Designing an antibody Fv against an ANTAR domain-containing protein

The target is an ANTAR domain-containing protein from Eubacteriales: MISVIVAFPKLEEARSIKNLLVRNGIDVIAACTTGAQVMNLTDDLDYGIVVSGYKFVDMMYSELLECIPETFNMLLVASQRYYSECSTSDIVCLSMPIKAADLVDTVNLMYDKLYYQMKRAKSKPAIRTEEEKQVITHAKLMLMQQKGMTEEEAHKYLQKKSMDNGTNLVETAHMILDVF

The starting antibody, numbered sequentially along each chain, is: VH: EVQLVESGGGLVQPGGSLRLSCAASGFTLSDFNMNWVRQAPGKGLEWVGEIRSKASGGTTHYAESVKGRFTISRDDSKNSLYLQMNSLKTEDTAVYYCARGGDLVFTEDGLIEEGGPWGQGTTVTVSS VL: DIVMTQTPLSLSVTPGQPASISCKSSQSLVKNNTDPFLNWVLQKPGQSPQRLIYEASNRDSGVPDRFSGSGSGTDFTLKISRVEAEDVGVYYCMQDLKGTTFGQGTKLEIK

A model of the two together, with the target as the first chain:
Amino acid sequence: MISVIVAFPKLEEARSIKNLLVRNGIDVIAACTTGAQVMNLTDDLDYGIVVSGYKFVDMMYSELLECIPETFNMLLVASQRYYSECSTSDIVCLSMPIKAADLVDTVNLMYDKLYYQMKRAKSKPAIRTEEEKQVITHAKLMLMQQKGMTEEEAHKYLQKKSMDNGTNLVETAHMILDVF
Amino acid sequence: EVQLVESGGGLVQPGGSLRLSCAASGFTLSDFNMNWVRQAPGKGLEWVGEIRSKASGGTTHYAESVKGRFTISRDDSKNSLYLQMNSLKTEDTAVYYCARGGDLVFTEDGLIEEGGPWGQGTTVTVSS
Amino acid sequence: DIVMTQTPLSLSVTPGQPASISCKSSQSLVKNNTDPFLNWVLQKPGQSPQRLIYEASNRDSGVPDRFSGSGSGTDFTLKISRVEAEDVGVYYCMQDLKGTTFGQGTKLEIK
Repeated sequence: MISVIVAFPKLEEARSIKNLLVRNGIDVIAACTTGAQVMNLTDDLDYGIVVSGYKFVDMMYSELLECIPETFNMLLVASQRYYSECSTSDIVCLSMPIKAADLVDTVNLMYDKLYYQMKRAKSKPAIRTEEEKQVITHAKLMLMQQKGMTEEEAHKYLQKKSMDNGTNLVETAHMILDVF
Repeated sequence: EVQLVESGGGLVQPGGSLRLSCAASGFTLSDFNMNWVRQAPGKGLEWVGEIRSKASGGTTHYAESVKGRFTISRDDSKNSLYLQMNSLKTEDTAVYYCARGGDLVFTEDGLIEEGGPWGQGTTVTVSS
Repeated sequence: DIVMTQTPLSLSVTPGQPASISCKSSQSLVKNNTDPFLNWVLQKPGQSPQRLIYEASNRDSGVPDRFSGSGSGTDFTLKISRVEAEDVGVYYCMQDLKGTTFGQGTKLEIK
């Protein structure tokens, strides 16, 4: 699920941007006025977009970006003088003055991009080719035969190695098979 | 200067068809939600339908009283909005207005909202 | 469809006196804890309509501060603190949450 959060230091501004987005068919779950409020919300969320002002009472936009999950992308709304500060793939910038159509269009484009990223990431663990399944099975069988593990123990060993190495299960299985 | 000018009204018999045009100047029409609103003689305002901005997907929505008979479209190259009216009834007799949604601008000094312009209206009379 | 009901339908006011118009919607005009999707529109004699108030309480640019809107959920009010001759016309409340629906209109006249 992709969540949209609006964060601006003045509550009136945050609410007005939320109203605009909702009127235009974009579901906004919260209007926040501090970085801490955004951080608390994103702890329980999967993928999302933060439509953010430049500076809050508690942090700058750049500090907020570092504190939210990597699955969140930021749309920075700021004065044109600060526009050159943001040229990463995780930040899209709109300089003031901003018209409603530009804001709505930009959020929709970011939503579409993030939706494809989410679908791709979530489908990988659930969708494996028959070849990939056989590699995983082969690695488990080698662990069972050579190390005396049960199937359950071999599966958990693969999962732990995957986590420890930062590799997916197929890659981890290949690494294990290469030892033998 | 921001303007909307309707045209194409006239006298038509029941069951007939008519196409209204709304020419926009001073703004890009596809950036806004656009509406058709009508006013029967001596009566209040009645919404006819809308076409949403390009950023909002460009979808159309209609009042139940005209659904299936009226079609809203726009031509971005001509910056114009259209209302195709088919199977006209005497109850469709009205002044027809096109109206733009509000223009919200987010500035360093705060939010500025202006109500969208309405056209002057074009009269449609459906009578034998 | 959301039904909008205005009262009164006609109002005759001495210049300089206040006026108040009520509008009720058949369902809440708030979505996702937004401000209400409620507008006030004025049609002066012989003119096209113009919006005065959006989101229940926000005046459009150029609207005099003697006009004020208030309300929540389903109950809304437009107030004119001191009516002037130029305020004559028909006032409509209008929802834009789900499609668009107008109230019946309130005709404001000067005594």

All structures and binding outcomes here are predicted by computation, not measured.

1. What happens on changing heavy-chain Phe106 to Asp? This CDR-H3 residue rests against the target's Phe8, Glu13, Ile17 and Val77 and pairs backbones with Ile98. The candidate is disfavored by the calculation, so the start remains the working design. Asp106 cannot be placed reliably, but a charge probably suits this largely nonpolar patch poorly.

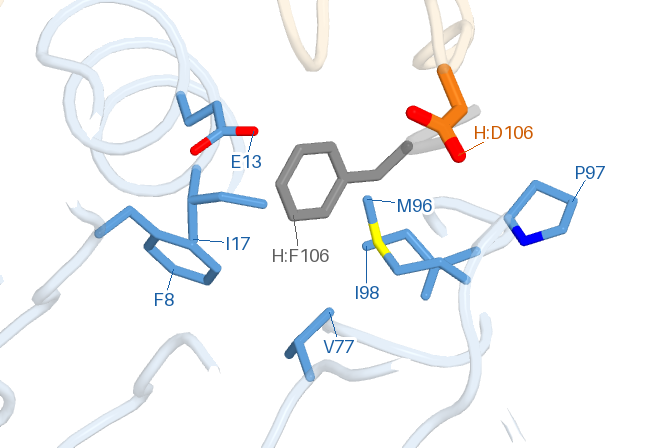
Heavy-chain Phe106 (gray) to Asp (orange), with target residues including Phe8, Ile17 and Val77 in blue. The close-ups each come from a single predicted structure, whose polar contacts are dashed; the discussion ignores those that don't recur across predictions.

2. In CDR-L1, light-chain Asn32 hydrogen-bonds to target Asp27 and makes a backbone hydrogen bond with Lys18. How does Asn32 to Arg fare? It comes out far behind in the prediction. Its geometry is uncertain, though arginine may be too long to preserve those close polar contacts.

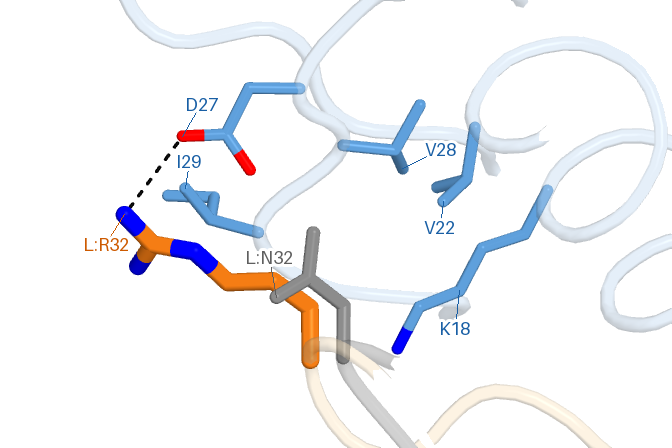
Light-chain Asn32 to Arg, with target Lys18, Val22 and Asp27.

3. What about heavy-chain Leu104 to Phe, where the CDR-H3 leucine touches target Leu20 and shares a backbone hydrogen bond with Ala100? This candidate is expected to be a much stronger binder and becomes the working design. Phe104 keeps those contacts and adds packing against target Ile17 and Ala100, suggesting that the ring fills a hydrophobic surface more completely. Target Arg23 also trades a salt bridge with light-chain Asp96 for one with heavy-chain Glu113.

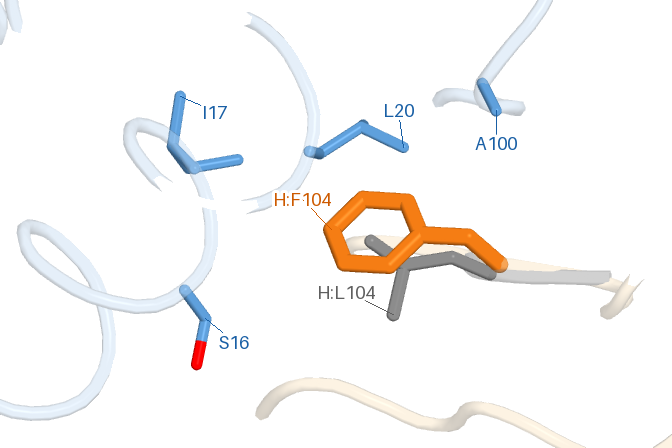
Heavy-chain Leu104 to Phe, with target Ile17, Leu20 and Ala100.

4. Next door, heavy-chain Val105 leans on target Lys99. What does Val105 to Leu do? The modelled interface improves, and the mutation is carried forward. Leucine touches target Pro97 as well as Lys99, so its extra reach likely explains the gain, which comes despite the loss of the heavy-chain Glu113 salt bridge.

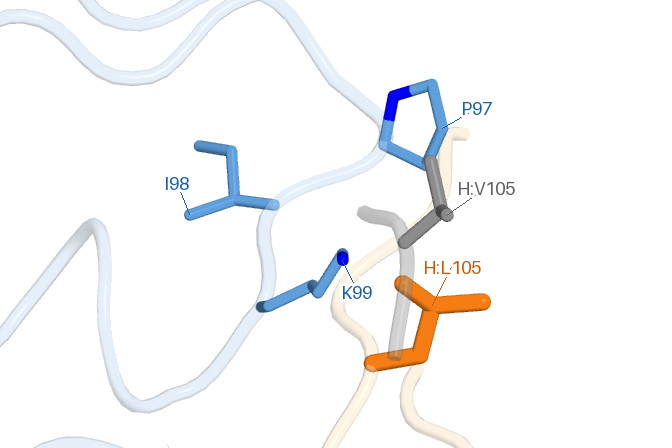
Heavy-chain Val105 to Leu, with target Pro97, Ile98 and Lys99.

5. Light-chain Asp35, in CDR-L1, forms a salt bridge with target Arg15 and holds Asn19 through packing and hydrogen bonds. What follows from Asp35 to Thr? The candidate underperforms badly in silico. Threonine retains only hydrogen bonding to target Asn19, and neighboring loop residues lose contacts with target Val22 and Asp27. The carboxylate probably helps anchor the loop, and salt bridges gained by the heavy chain do not compensate.

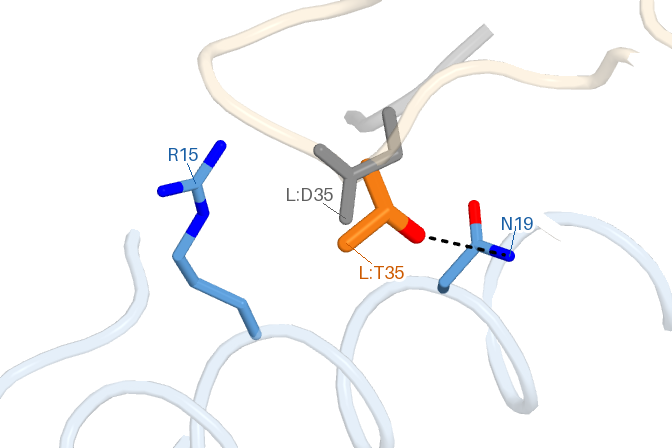
Light-chain Asp35 to Thr, with target Arg15 and Asn19.

6. How does heavy-chain Phe106 to Ile compare, given that the ring now touches target Met96 alongside Phe8, Glu13, Ile17 and Val77? The modelled interface deteriorates. Isoleucine keeps the backbone bond and meets target Ile17, Met96 and Ile98, but misses Phe8, Glu13 and Val77. Heavy-chain Phe104 also shifts its packing from target Ile17 and Ala100 to Ser16. Hydrophobic character alone appears insufficient here.

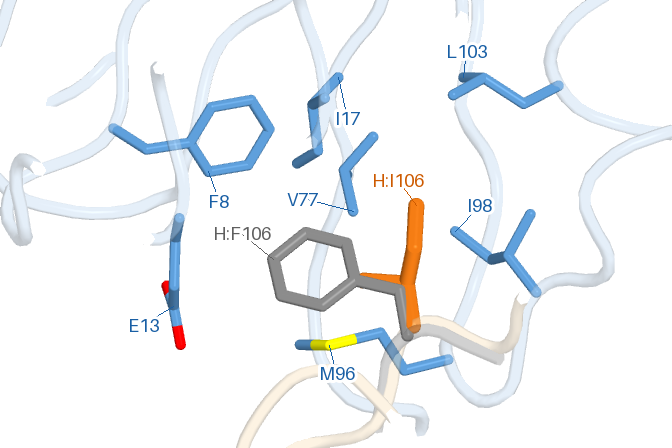
Heavy-chain Phe106 to Ile, with target Phe8, Ile17, Met96 and Ile98.

7. What if the mutation in that same pocket is heavy-chain Phe106 to Leu, which branches farther from the backbone? This too is expected to be a weaker binder than the working design. Leucine preserves the bond to target Ile98 but packs against only Ile17 and Met96, while heavy-chain Phe104 loses target Ile17. Spanning the pocket seems to take the length and flat face of a ring.

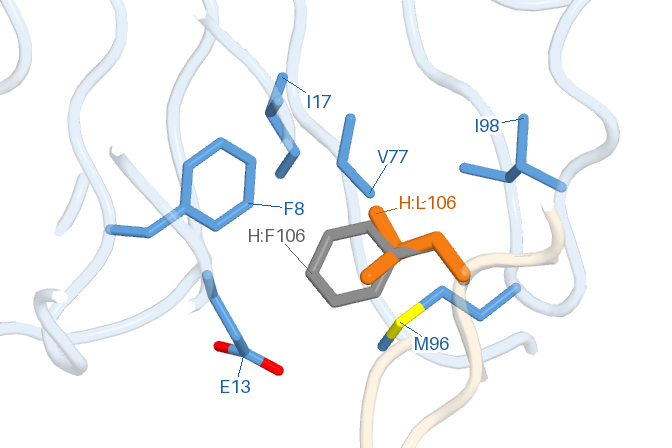
Heavy-chain Phe106 to Leu, with target Phe8, Ile17, Val77 and Met96.

8. Heavy-chain Leu105 lies against target Pro97 and Lys99. Where does Leu105 to Phe land? It is strongly disfavored by the calculation. The ring keeps Lys99 but loses Pro97, so this spot probably rewards leucine's shape more than sheer bulk.

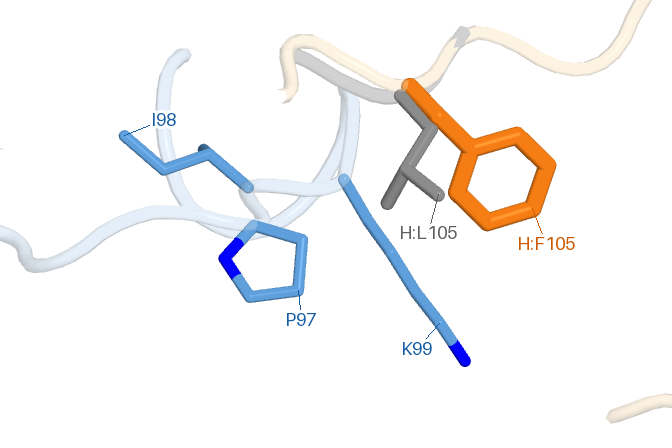
Heavy-chain Leu105 to Phe, with target Pro97, Ile98 and Lys99.

9. What comes of heavy-chain Thr107 to Val, which swaps a hydroxyl for a methyl where CDR-H3 only grazes target Met96 and Pro97? The candidate falls far behind in the prediction. Valine makes the same faint contact, which does not explain the drop. Elsewhere, heavy-chain Leu105 loses target Lys99, heavy-chain Glu108 loses target Met96, and light-chain Thr34 loses target Lys18. The hydroxyl may help maintain the loop's shape.

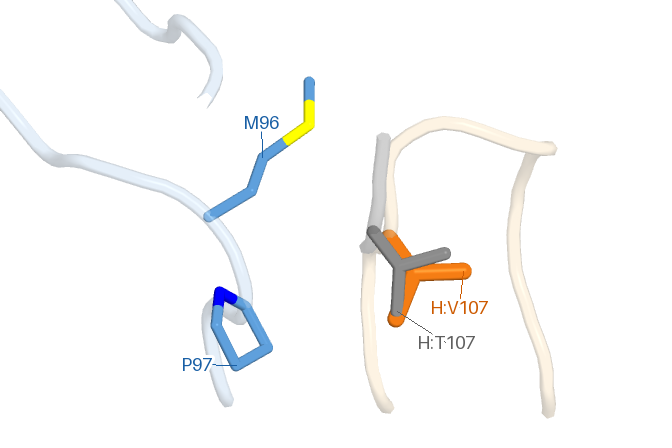
Heavy-chain Thr107 to Val, with target Met96 and Pro97.

10. Over in CDR-H1, heavy-chain Asp31 sits against target Ala101. What is the effect of Asp31 to Trp? The modelled interface deteriorates sharply. Tryptophan touches target Asp102 as well as Ala101, and heavy-chain Asp103 and Glu113 gain salt bridges, so the contacts do not account for the result. A bulky, mostly nonpolar ring may be costly where aspartate could stay hydrated.

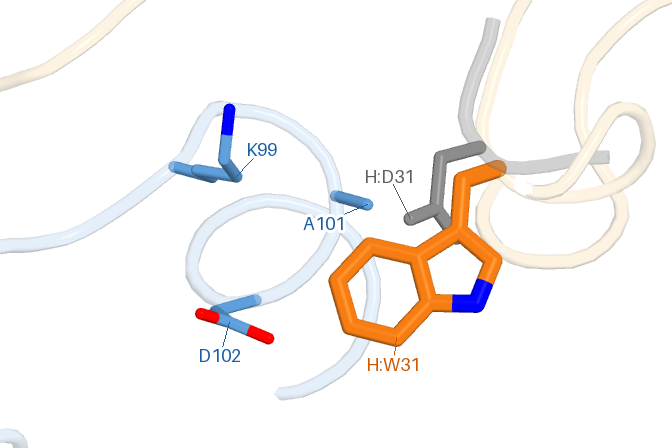
Heavy-chain Asp31 to Trp, with target Lys99, Ala101 and Asp102.

11. How does heavy-chain Leu111 to Pro turn out, replacing a CDR-H3 side chain that touches target Glu13 and Ser16? It outperforms in silico and joins the working design. Proline touches only Ser16. Heavy-chain Glu113 regains its salt bridge with target Arg23, while heavy-chain Phe104 loses its backbone bond to target Ala100. With such mixed contact changes, the benefit may come from proline stiffening the loop in a suitable conformation.

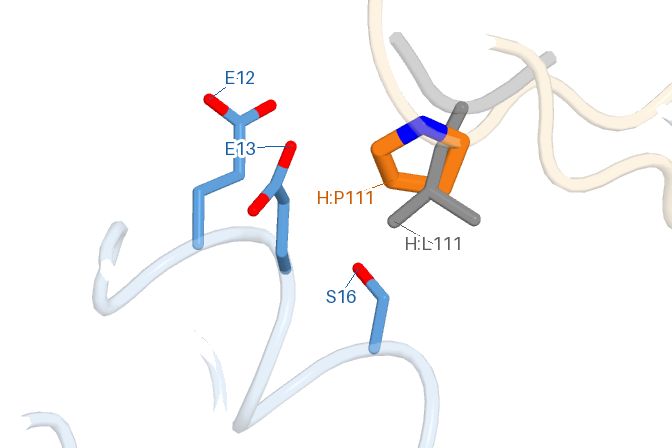
Heavy-chain Leu111 to Pro, with target Glu12, Glu13 and Ser16.

12. Light-chain Asn32 still hydrogen-bonds with target Lys18 and Asp27. What does Asn32 to His bring? The prediction puts it about level with the working design, which keeps asparagine. Histidine preserves the hydrogen bonding and adds packing against Asp27, apparently serving as a comparable compact, polar partner.

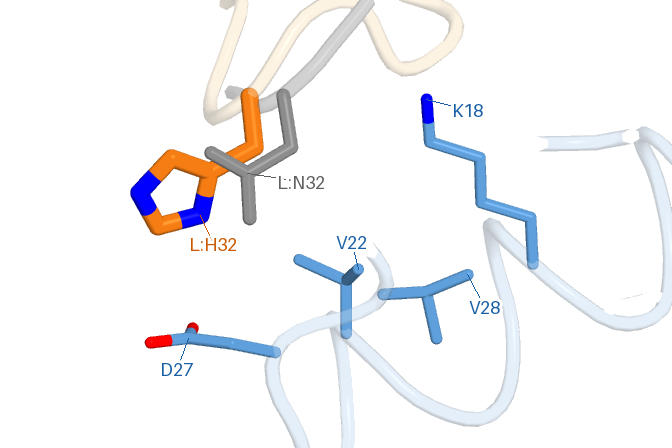
Light-chain Asn32 to His, with target Lys18, Val22 and Asp27.

13. And light-chain Asp35 to Val, at the position that engages target Arg15 and Asn19? The candidate is expected to be a weaker binder. Valine merely brushes Asn19, with no salt bridge or hydrogen bonds, and light-chain Lys31 loses target Val22. As with threonine, the missing carboxylate is the likely cause, though the contacts do not explain why this setback is smaller.

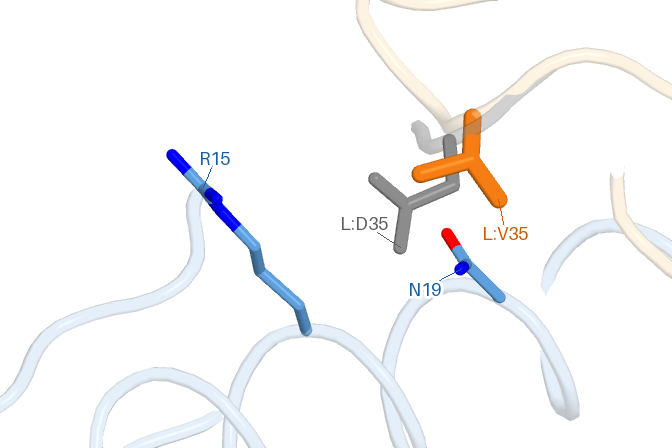
Light-chain Asp35 to Val, with target Arg15 and Asn19.

14. Light-chain Asn33, also in CDR-L1, makes only glancing contact with target Arg15 and Lys18. How does Asn33 to Trp perform? It does about equally well in silico and is not adopted. Tryptophan only skims Lys18, suggesting that its added bulk stays mostly outside the interface.

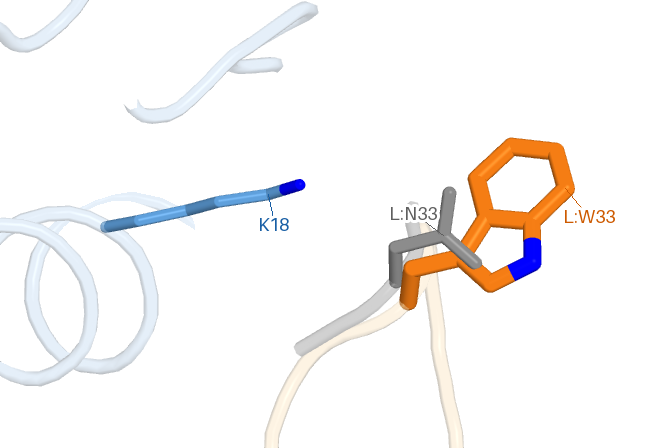
Light-chain Asn33 to Trp, with target Lys18.

15. What results from heavy-chain Asp103 to Phe, where the CDR-H3 aspartate scarcely reaches target Lys99? The calculation has no clear preference, so aspartate stays. The ring finds no lasting target contact, which may explain the tie. Heavy-chain Phe104, Leu105 and Glu113 gain interactions with target Ala100, Ile98 and Ser16, respectively, without evident net benefit.

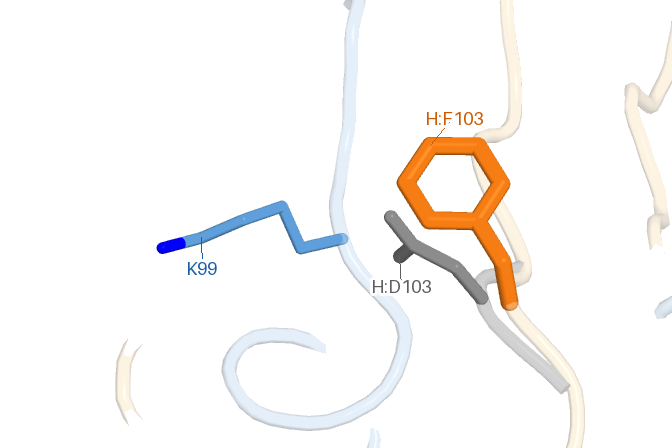
Heavy-chain Asp103 to Phe, with target Lys99.

The best design overall combines heavy-chain Leu104 to Phe, Val105 to Leu and Leu111 to Pro. It comes out far ahead of the start in the prediction, with a confidently modelled interface: VH: EVQLVESGGGLVQPGGSLRLSCAASGFTLSDFNMNWVRQAPGKGLEWVGEIRSKASGGTTHYAESVKGRFTISRDDSKNSLYLQMNSLKTEDTAVYYCARGGDFLFTEDGPIEEGGPWGQGTTVTVSS VL: DIVMTQTPLSLSVTPGQPASISCKSSQSLVKNNTDPFLNWVLQKPGQSPQRLIYEASNRDSGVPDRFSGSGSGTDFTLKISRVEAEDVGVYYCMQDLKGTTFGQGTKLEIK

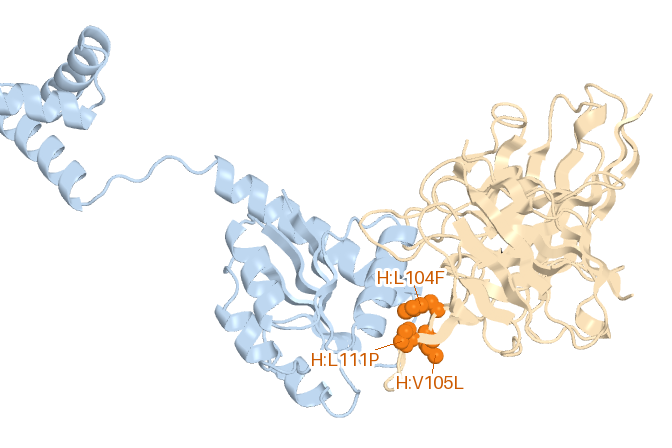
The final complex, with the target pale blue, the antibody pale orange and the mutated side chains as orange spheres.

Against this target, the predictions favor a closely fitted hydrophobic CDR-H3. Heavy-chain Phe104 covers target Ile17, Leu20 and Ala100, while heavy-chain Phe106 spans target Phe8, Glu13, Ile17, Val77 and Met96 and pairs backbones with Ile98. Between them, leucine is preferred to valine or phenylalanine. Farther along the heavy chain, Thr107 and Pro111 are favored, possibly for loop shape.

On the light chain, the predictions favor polar partners: Asp35 for target Arg15 and Asn19, and asparagine or histidine at position 32 for target Lys18 and Asp27. Light-chain Glu55 and heavy-chain Glu113 pair with target Arg23, though neither is varied here.

The calculations argue against aliphatic or acidic replacements for heavy-chain Phe106, tryptophan at heavy-chain position 31, arginine at light-chain position 32, and removing the charge of light-chain Asp35. Adding rings at light-chain position 33 or heavy-chain position 103, where they find little target surface, brings no predicted gain.